# Substitutions in a minibinder against a hemerythrin-like domain-containing protein from Alcaligenaceae

Target sequence: MEHQQSVQPDSAHWKQAPVAELVDFIVNRFHSGHREQLPELIRDARRVEYVHAGQPRCPVGLTEALEDFYQELESHMTKEERVLFPLLVVGRERDARMPISVMRFEHAYHADSLKAIQDLTGGVEPPAHACATWRRLYTNLQRFSQELGRHIQLENEVLFFNASQEAEGAHDA

Starting binder sequence: SIREGSRRIVEDFDKEDVEKLPPEVKRALAEMVKAAAEPAQNFLDRLPPDAPEEVKEEAKANLSRIRSVLKELAVIAAQ

Structure prediction before any mutation:
Amino acid sequence: MEHQQSVQPDSAHWKQAPVAELVDFIVNRFHSGHREQLPELIRDARRVEYVHAGQPRCPVGLTEALEDFYQELESHMTKEERVLFPLLVVGRERDARMPISVMRFEHAYHADSLKAIQDLTGGVEPPAHACATWRRLYTNLQRFSQELGRHIQLENEVLFFNASQEAEGAHDA
Amino acid sequence: SIREGSRRIVEDFDKEDVEKLPPEVKRALAEMVKAAAEPAQNFLDRLPPDAPEEVKEEAKANLSRIRSVLKELAVIAAQ
């Protein structure tokens, strides 16, 4: 029987993996993915708001909310890639304490932003009269939200948690 | 939550530890904290006029906490 069957592969694997491998996975799996997803979401949202202006349940404000979110998420990912992740890869966990706290704060802000988007879209539920573009937008928005949740969870509960444990261990020694 | 995250930034700030950081890390940290002030400001600015008063006050407190840490970082970075 494979080890993976008796232990949750994503969580157990990454808790034991080298930091460099986990960082590479996050960047390639999530950061790159979000950079591809958000421009498409914004384009579809703009079309839906324009075409369905004045119609019931039109997600008024969604394009602007997504544009703001993308700017903030891009800034967030850049700070991780240029400052935080290099510190973690070279084992400078004590130097990373405050950067980690700031990134955790931004994760909470991103979660609030996603909730605002869910409110704008009625829980990401397309109305009966929604066109194909509108339905695709909400399907893809739901996927993005799920991927971002996994991304944040992996960072908070594995990457940042392990780094904080290492920083405290070094102090005690 | 934004409330918990703001408190954590303040609680994790240790002036003596920050003073020991390399100058490039101090500068990067100051920029990261400054950037975090914008989401906190945006959260406050987006609250509906009828939002509960305790939510409005917590958002203002969160912003004030982050700006206080930034002010101290600016002093440390200038040394």

All structures and binding outcomes described here are computational predictions, not measurements.

## 1. F43->I

Binder F43, in helix 3, only grazes target Y109 and D112, and is replaced with isoleucine. The predicted outcome is a large improvement in binding over the starting design, and this variant becomes the baseline.

I43 packs against target Y109, suggesting that a compact, branched side chain fits beside the tyrosine better than a second ring does. Elsewhere, target R97 changes salt-bridge partners from binder D17 to D12, which may also contribute.

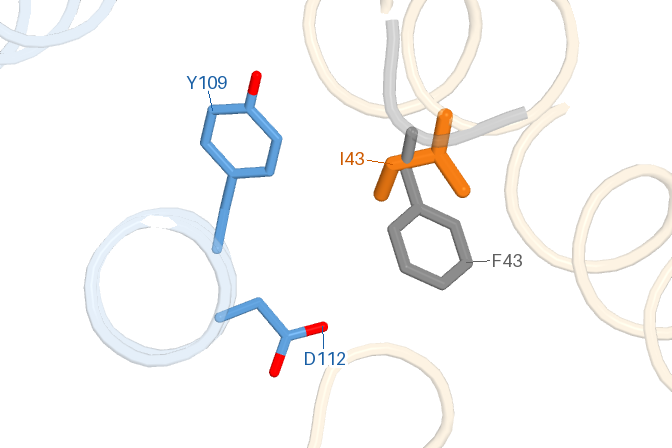
F43->I beside target Y109 and D112, with the old side chain in gray, the new one in orange and target residues in blue. Here and below, any dashes link polar atoms that lie close in one sampled model; the text goes by what most predictions agree on, which may be fewer bonds.

## 2. R8->K

Binder R8, in helix 1, lies near the like-charged target R104. The predicted effect of R8->K is roughly neutral for binding, and the baseline stays.

K8 makes only glancing contact with target S101. Lysine keeps the positive charge and adds no firm interaction, which may explain why little changes.

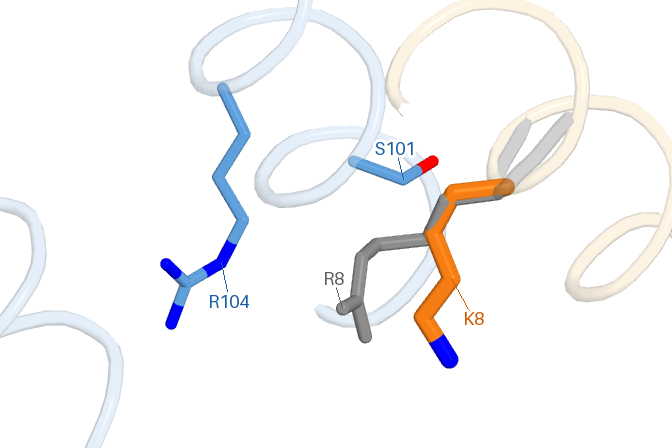
R8->K with target S101 and R104.

## 3. G5->V

Binder G5, in helix 1, has marginal contact with target F105. The G5->V variant is predicted to bind much more weakly than the baseline and is discarded.

V5 packs against target R104 and F105, and binder N42 gains a hydrogen bond to target Y109. However, binder I2 loses its packing against target Y109 and D112. The added bulk probably pushes the start of helix 1 off the surface, at a cost the new contacts do not repay.

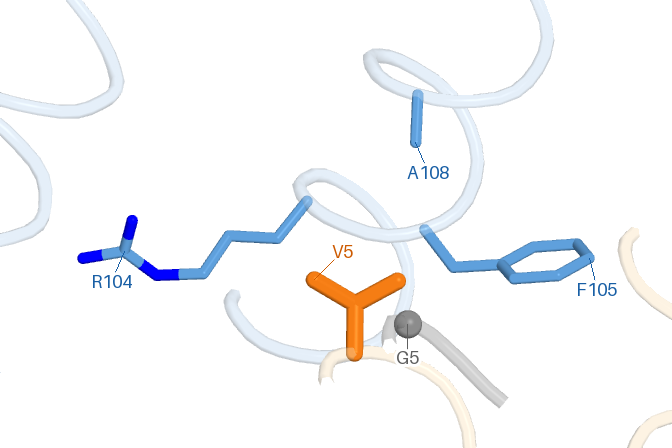
G5->V with target R104, F105 and A108.

## 4. A28->G

Binder A28, in helix 3, rests against target V83. Under A28->G, predicted affinity hardly moves, so alanine is retained.

G28 scarcely reaches V83, and the salt bridge between binder D12 and target R97 also disappears. Neither interaction seems essential.

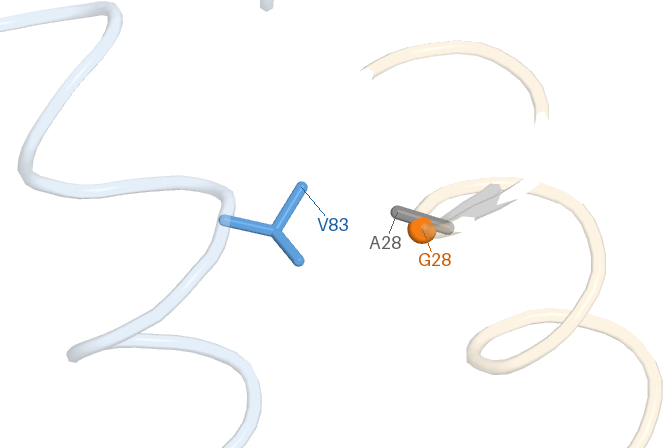
A28->G with target V83.

## 5. D12->R

Binder D12, in helix 1, packs against target R97 and S101, forming a salt bridge with the arginine and a hydrogen bond with the serine. It is changed to arginine. The predicted outcome is a decline in binding, and the substitution is rejected.

R12 keeps only the packing against S101, while binder I2 loses contact with target F105 and D112. A long, positive side chain is probably a poor neighbor for the positive R97.

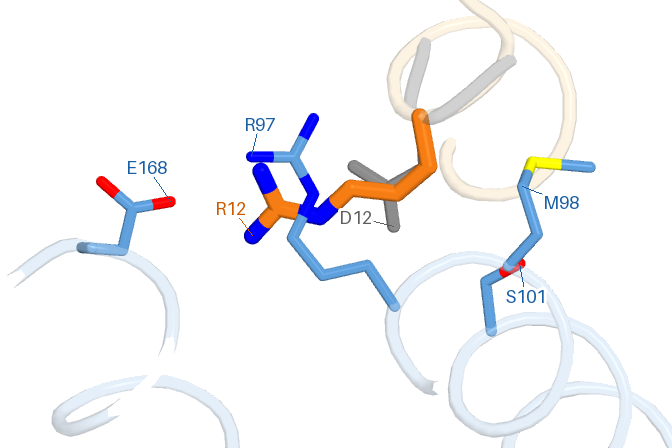
D12->R with target R97, M98, S101 and E168.

## 6. F13->W

Binder F13, in the loop after helix 1, packs against target M98. The predicted effect of F13->W is unfavorable for binding, and phenylalanine stays.

W13 also packs against M98, so the contacts do not explain the decline. The larger indole ring may be harder to accommodate in this loop.

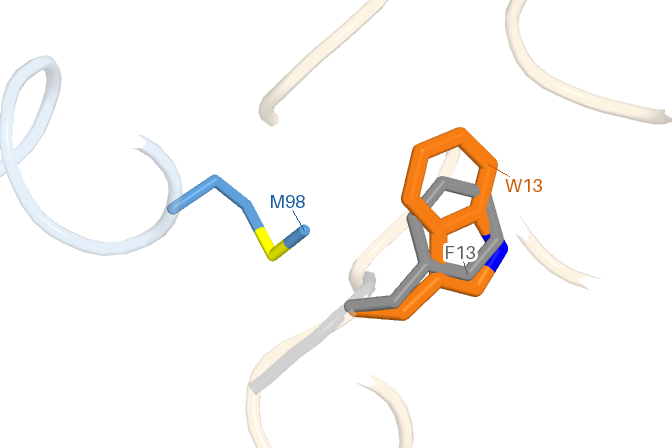
F13->W with target M98.

## 7. R8->Q

This round replaces binder R8, the neighbor of target R104, with uncharged glutamine. Overall, the variant is predicted to bind about as well as the baseline, which remains in place.

Like lysine, Q8 just brushes target S101. Removing the positive charge brings no clear benefit, suggesting that any repulsion from R104 is minor.

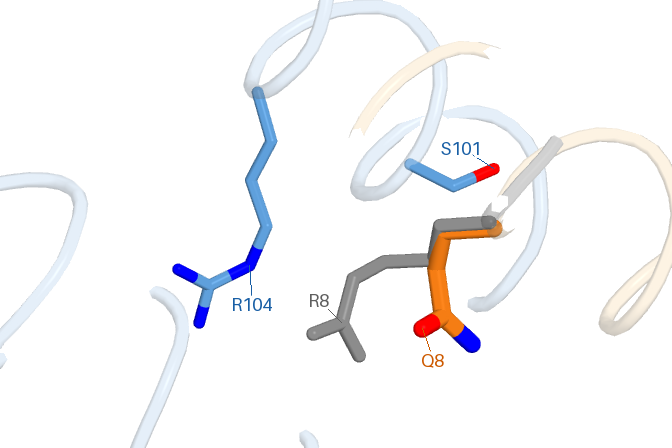
R8->Q with target S101 and R104.

## 8. D12->E

Binder D12, with its salt bridge to target R97 and hydrogen bond to target S101, is lengthened by a methylene group. Under D12->E, predicted affinity stays about level, and the substitution is not adopted.

E12 packs against both residues but forms neither polar bond, and binder I2 loses contact with target D112. A negative charge near R97 may be sufficient even without a well-formed salt bridge.

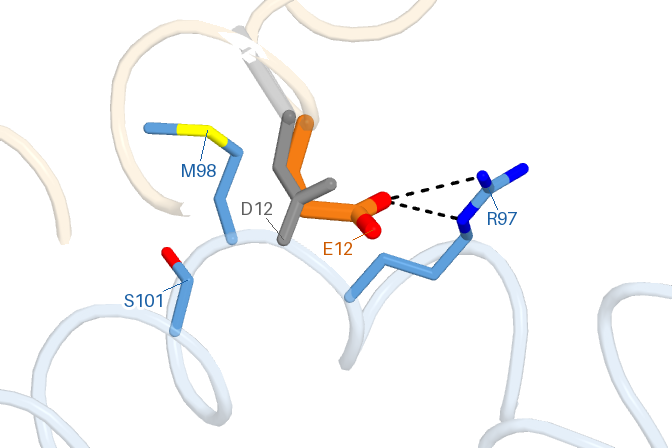
D12->E with target R97, M98 and S101.

## 9. D12->Y

Tyrosine now replaces binder D12, the polar partner of target R97 and S101. The predicted outcome is a large decline in binding, so aspartate is kept.

Y12 packs against R97 but loses the salt bridge and all contact with S101. Because glutamate is tolerated without either polar bond, the likelier causes are the lost charge, the bulky ring or both.

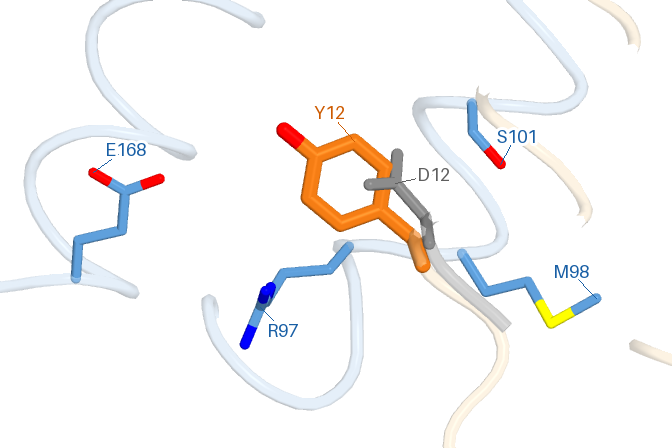
D12->Y with target R97, M98, S101 and E168.

## 10. M32->F

Binder M32, in helix 3, sits among target K79, V83, P99 and M103. The predicted effect of M32->F is strongly unfavorable for binding, and the baseline is unchanged.

F32 keeps all these partners and adds target V102, so lost contacts cannot account for the result. Flexible methionine may follow the shape of this largely nonpolar site in a way that a rigid ring cannot.

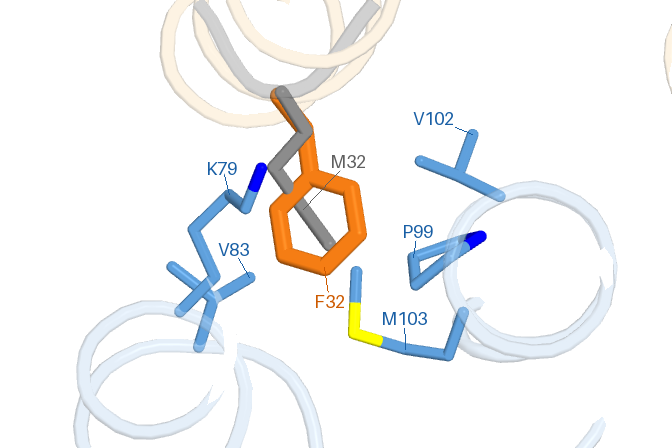
M32->F with target K79, V83, P99, V102 and M103.

## 11. L29->G

Binder L29, in helix 3, packs against target M98 and P99. The L29->G variant is predicted to bind far more weakly and is not carried forward.

G29 has no consistent contact with the target, although binder V33 now reaches M98. Removing the leucine probably leaves a hydrophobic gap that V33 cannot fill, and glycine may also destabilize the helix.

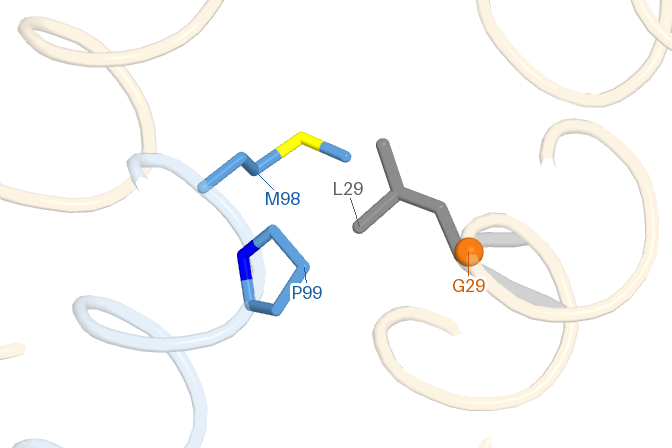
L29->G with target M98 and P99.

## 12. P39->Q

Binder P39, within helix 3, packs against target Y109. Under P39->Q, predicted affinity rises, and the variant, which also carries I43, becomes the baseline.

Q39 keeps the Y109 contact, packs against target E106 and donates a hydrogen bond to target E72. Binder N42 gains a hydrogen bond to Y109, and binder M32 trades target V83 for V102. Binder I2 loses contact with target D112, and binder R46 loses a salt bridge to target D68. The gain may reflect the longer reach of glutamine, relief of the strain that proline places on a helix, or both.

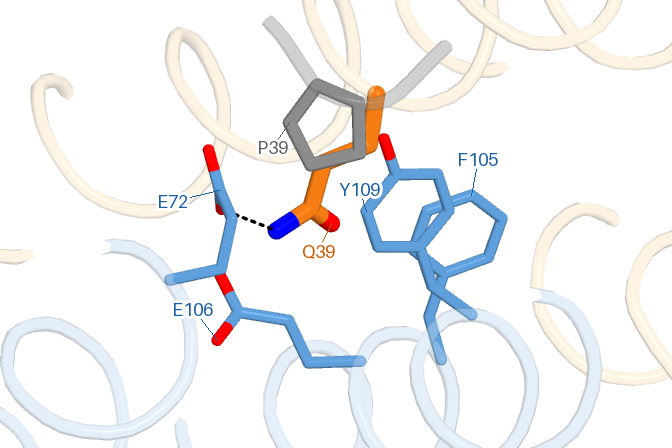
P39->Q with target E72, F105, E106 and Y109.

## 13. Q39->L

Binder Q39, which hydrogen-bonds to target E72 and packs against target E106 and Y109, is changed to leucine. The predicted outcome is essentially no change in binding, and glutamine remains.

L39 packs against the same residues without the hydrogen bond. Binder M32 regains target V83, and binder R46 recovers its salt bridge to target D68 and replaces N42 as the hydrogen-bond partner of Y109. The bond to E72 therefore looks dispensable, although these shifts may offset its loss. What glutamine and leucine share, similar reach and compatibility with a helix, probably matters more.

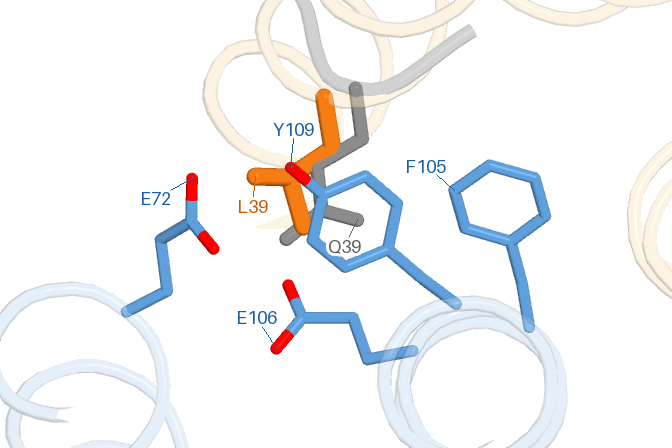
Q39->L with target E72, F105, E106 and Y109.

## 14. A40->W

Binder A40, in helix 3, makes only slight contact with target F105. The predicted effect of A40->W is unfavorable for binding, and alanine is retained.

W40 packs against F105, as does binder Q39, and binder I2 regains target D112. However, I66 in binder helix 4 loses its contact with F105. The tryptophan appears to crowd an already occupied site and displace existing packing.

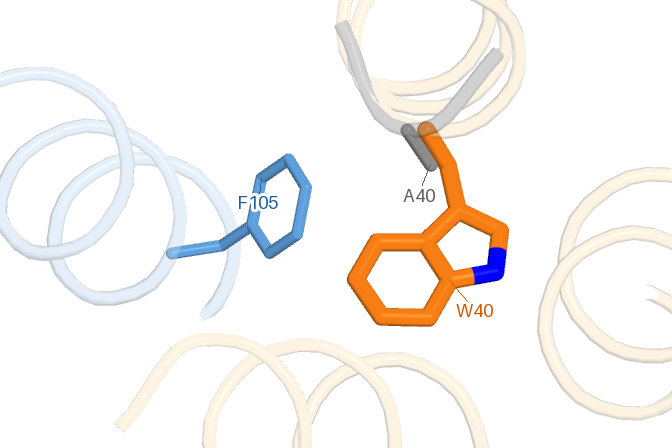
A40->W with target F105.

## 15. F13->L

Binder F13, the loop residue against target M98, is replaced with leucine. Overall, the variant is predicted to bind much like the baseline and is not adopted.

L13 preserves the M98 contact. Taken with the tryptophan result, this suggests that a moderately sized hydrophobic side chain is enough and that an aromatic ring is not required.

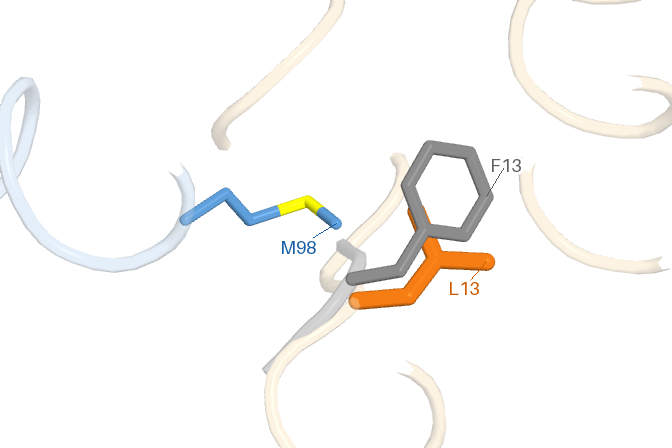
F13->L with target M98.

## Final design and the target's preferences

The best design combines F43->I and P39->Q. It is predicted to bind far better than the starting design, and its interface is modelled with confidence.

Final binder sequence: SIREGSRRIVEDFDKEDVEKLPPEVKRALAEMVKAAAEQAQNILDRLPPDAPEEVKEEAKANLSRIRSVLKELAVIAAQ

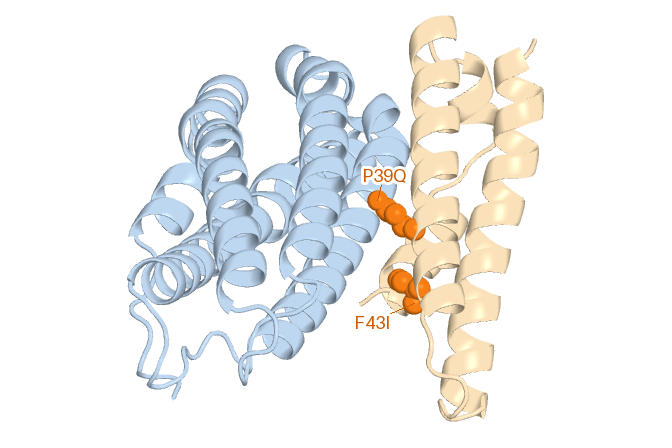
The final complex, with the target in pale blue, the binder in pale orange and the side chains that differ from the start as orange spheres.

The predictions favor close hydrophobic packing along the target helix that carries M98, P99, V102, F105 and Y109. Binder F13 and L29 cover M98, while M32 lies among target K79, P99, V102 and M103. Binder I2, I9, A36 and I66 surround target F105, though these binder positions were not varied. Near target Y109, the preferred choices are isoleucine at binder position 43 and a medium-length, helix-compatible residue such as glutamine or leucine at 39.

Elsewhere on the binder, the predictions favor aspartate or glutamate at 12, facing target R97 and S101, along with phenylalanine or leucine at 13, leucine at 29 and methionine at 32. Positions 5 and 40, beside target F105, appear best kept small. Position 8 tolerates arginine, lysine or glutamine, and position 28 alanine or glycine.

The predictions argue against removing the side chain at binder position 29, placing arginine or tyrosine at 12, or adding bulk at 5, 13, 32 or 40. On this surface, the fit of a side chain appears to matter more than how many target residues it touches.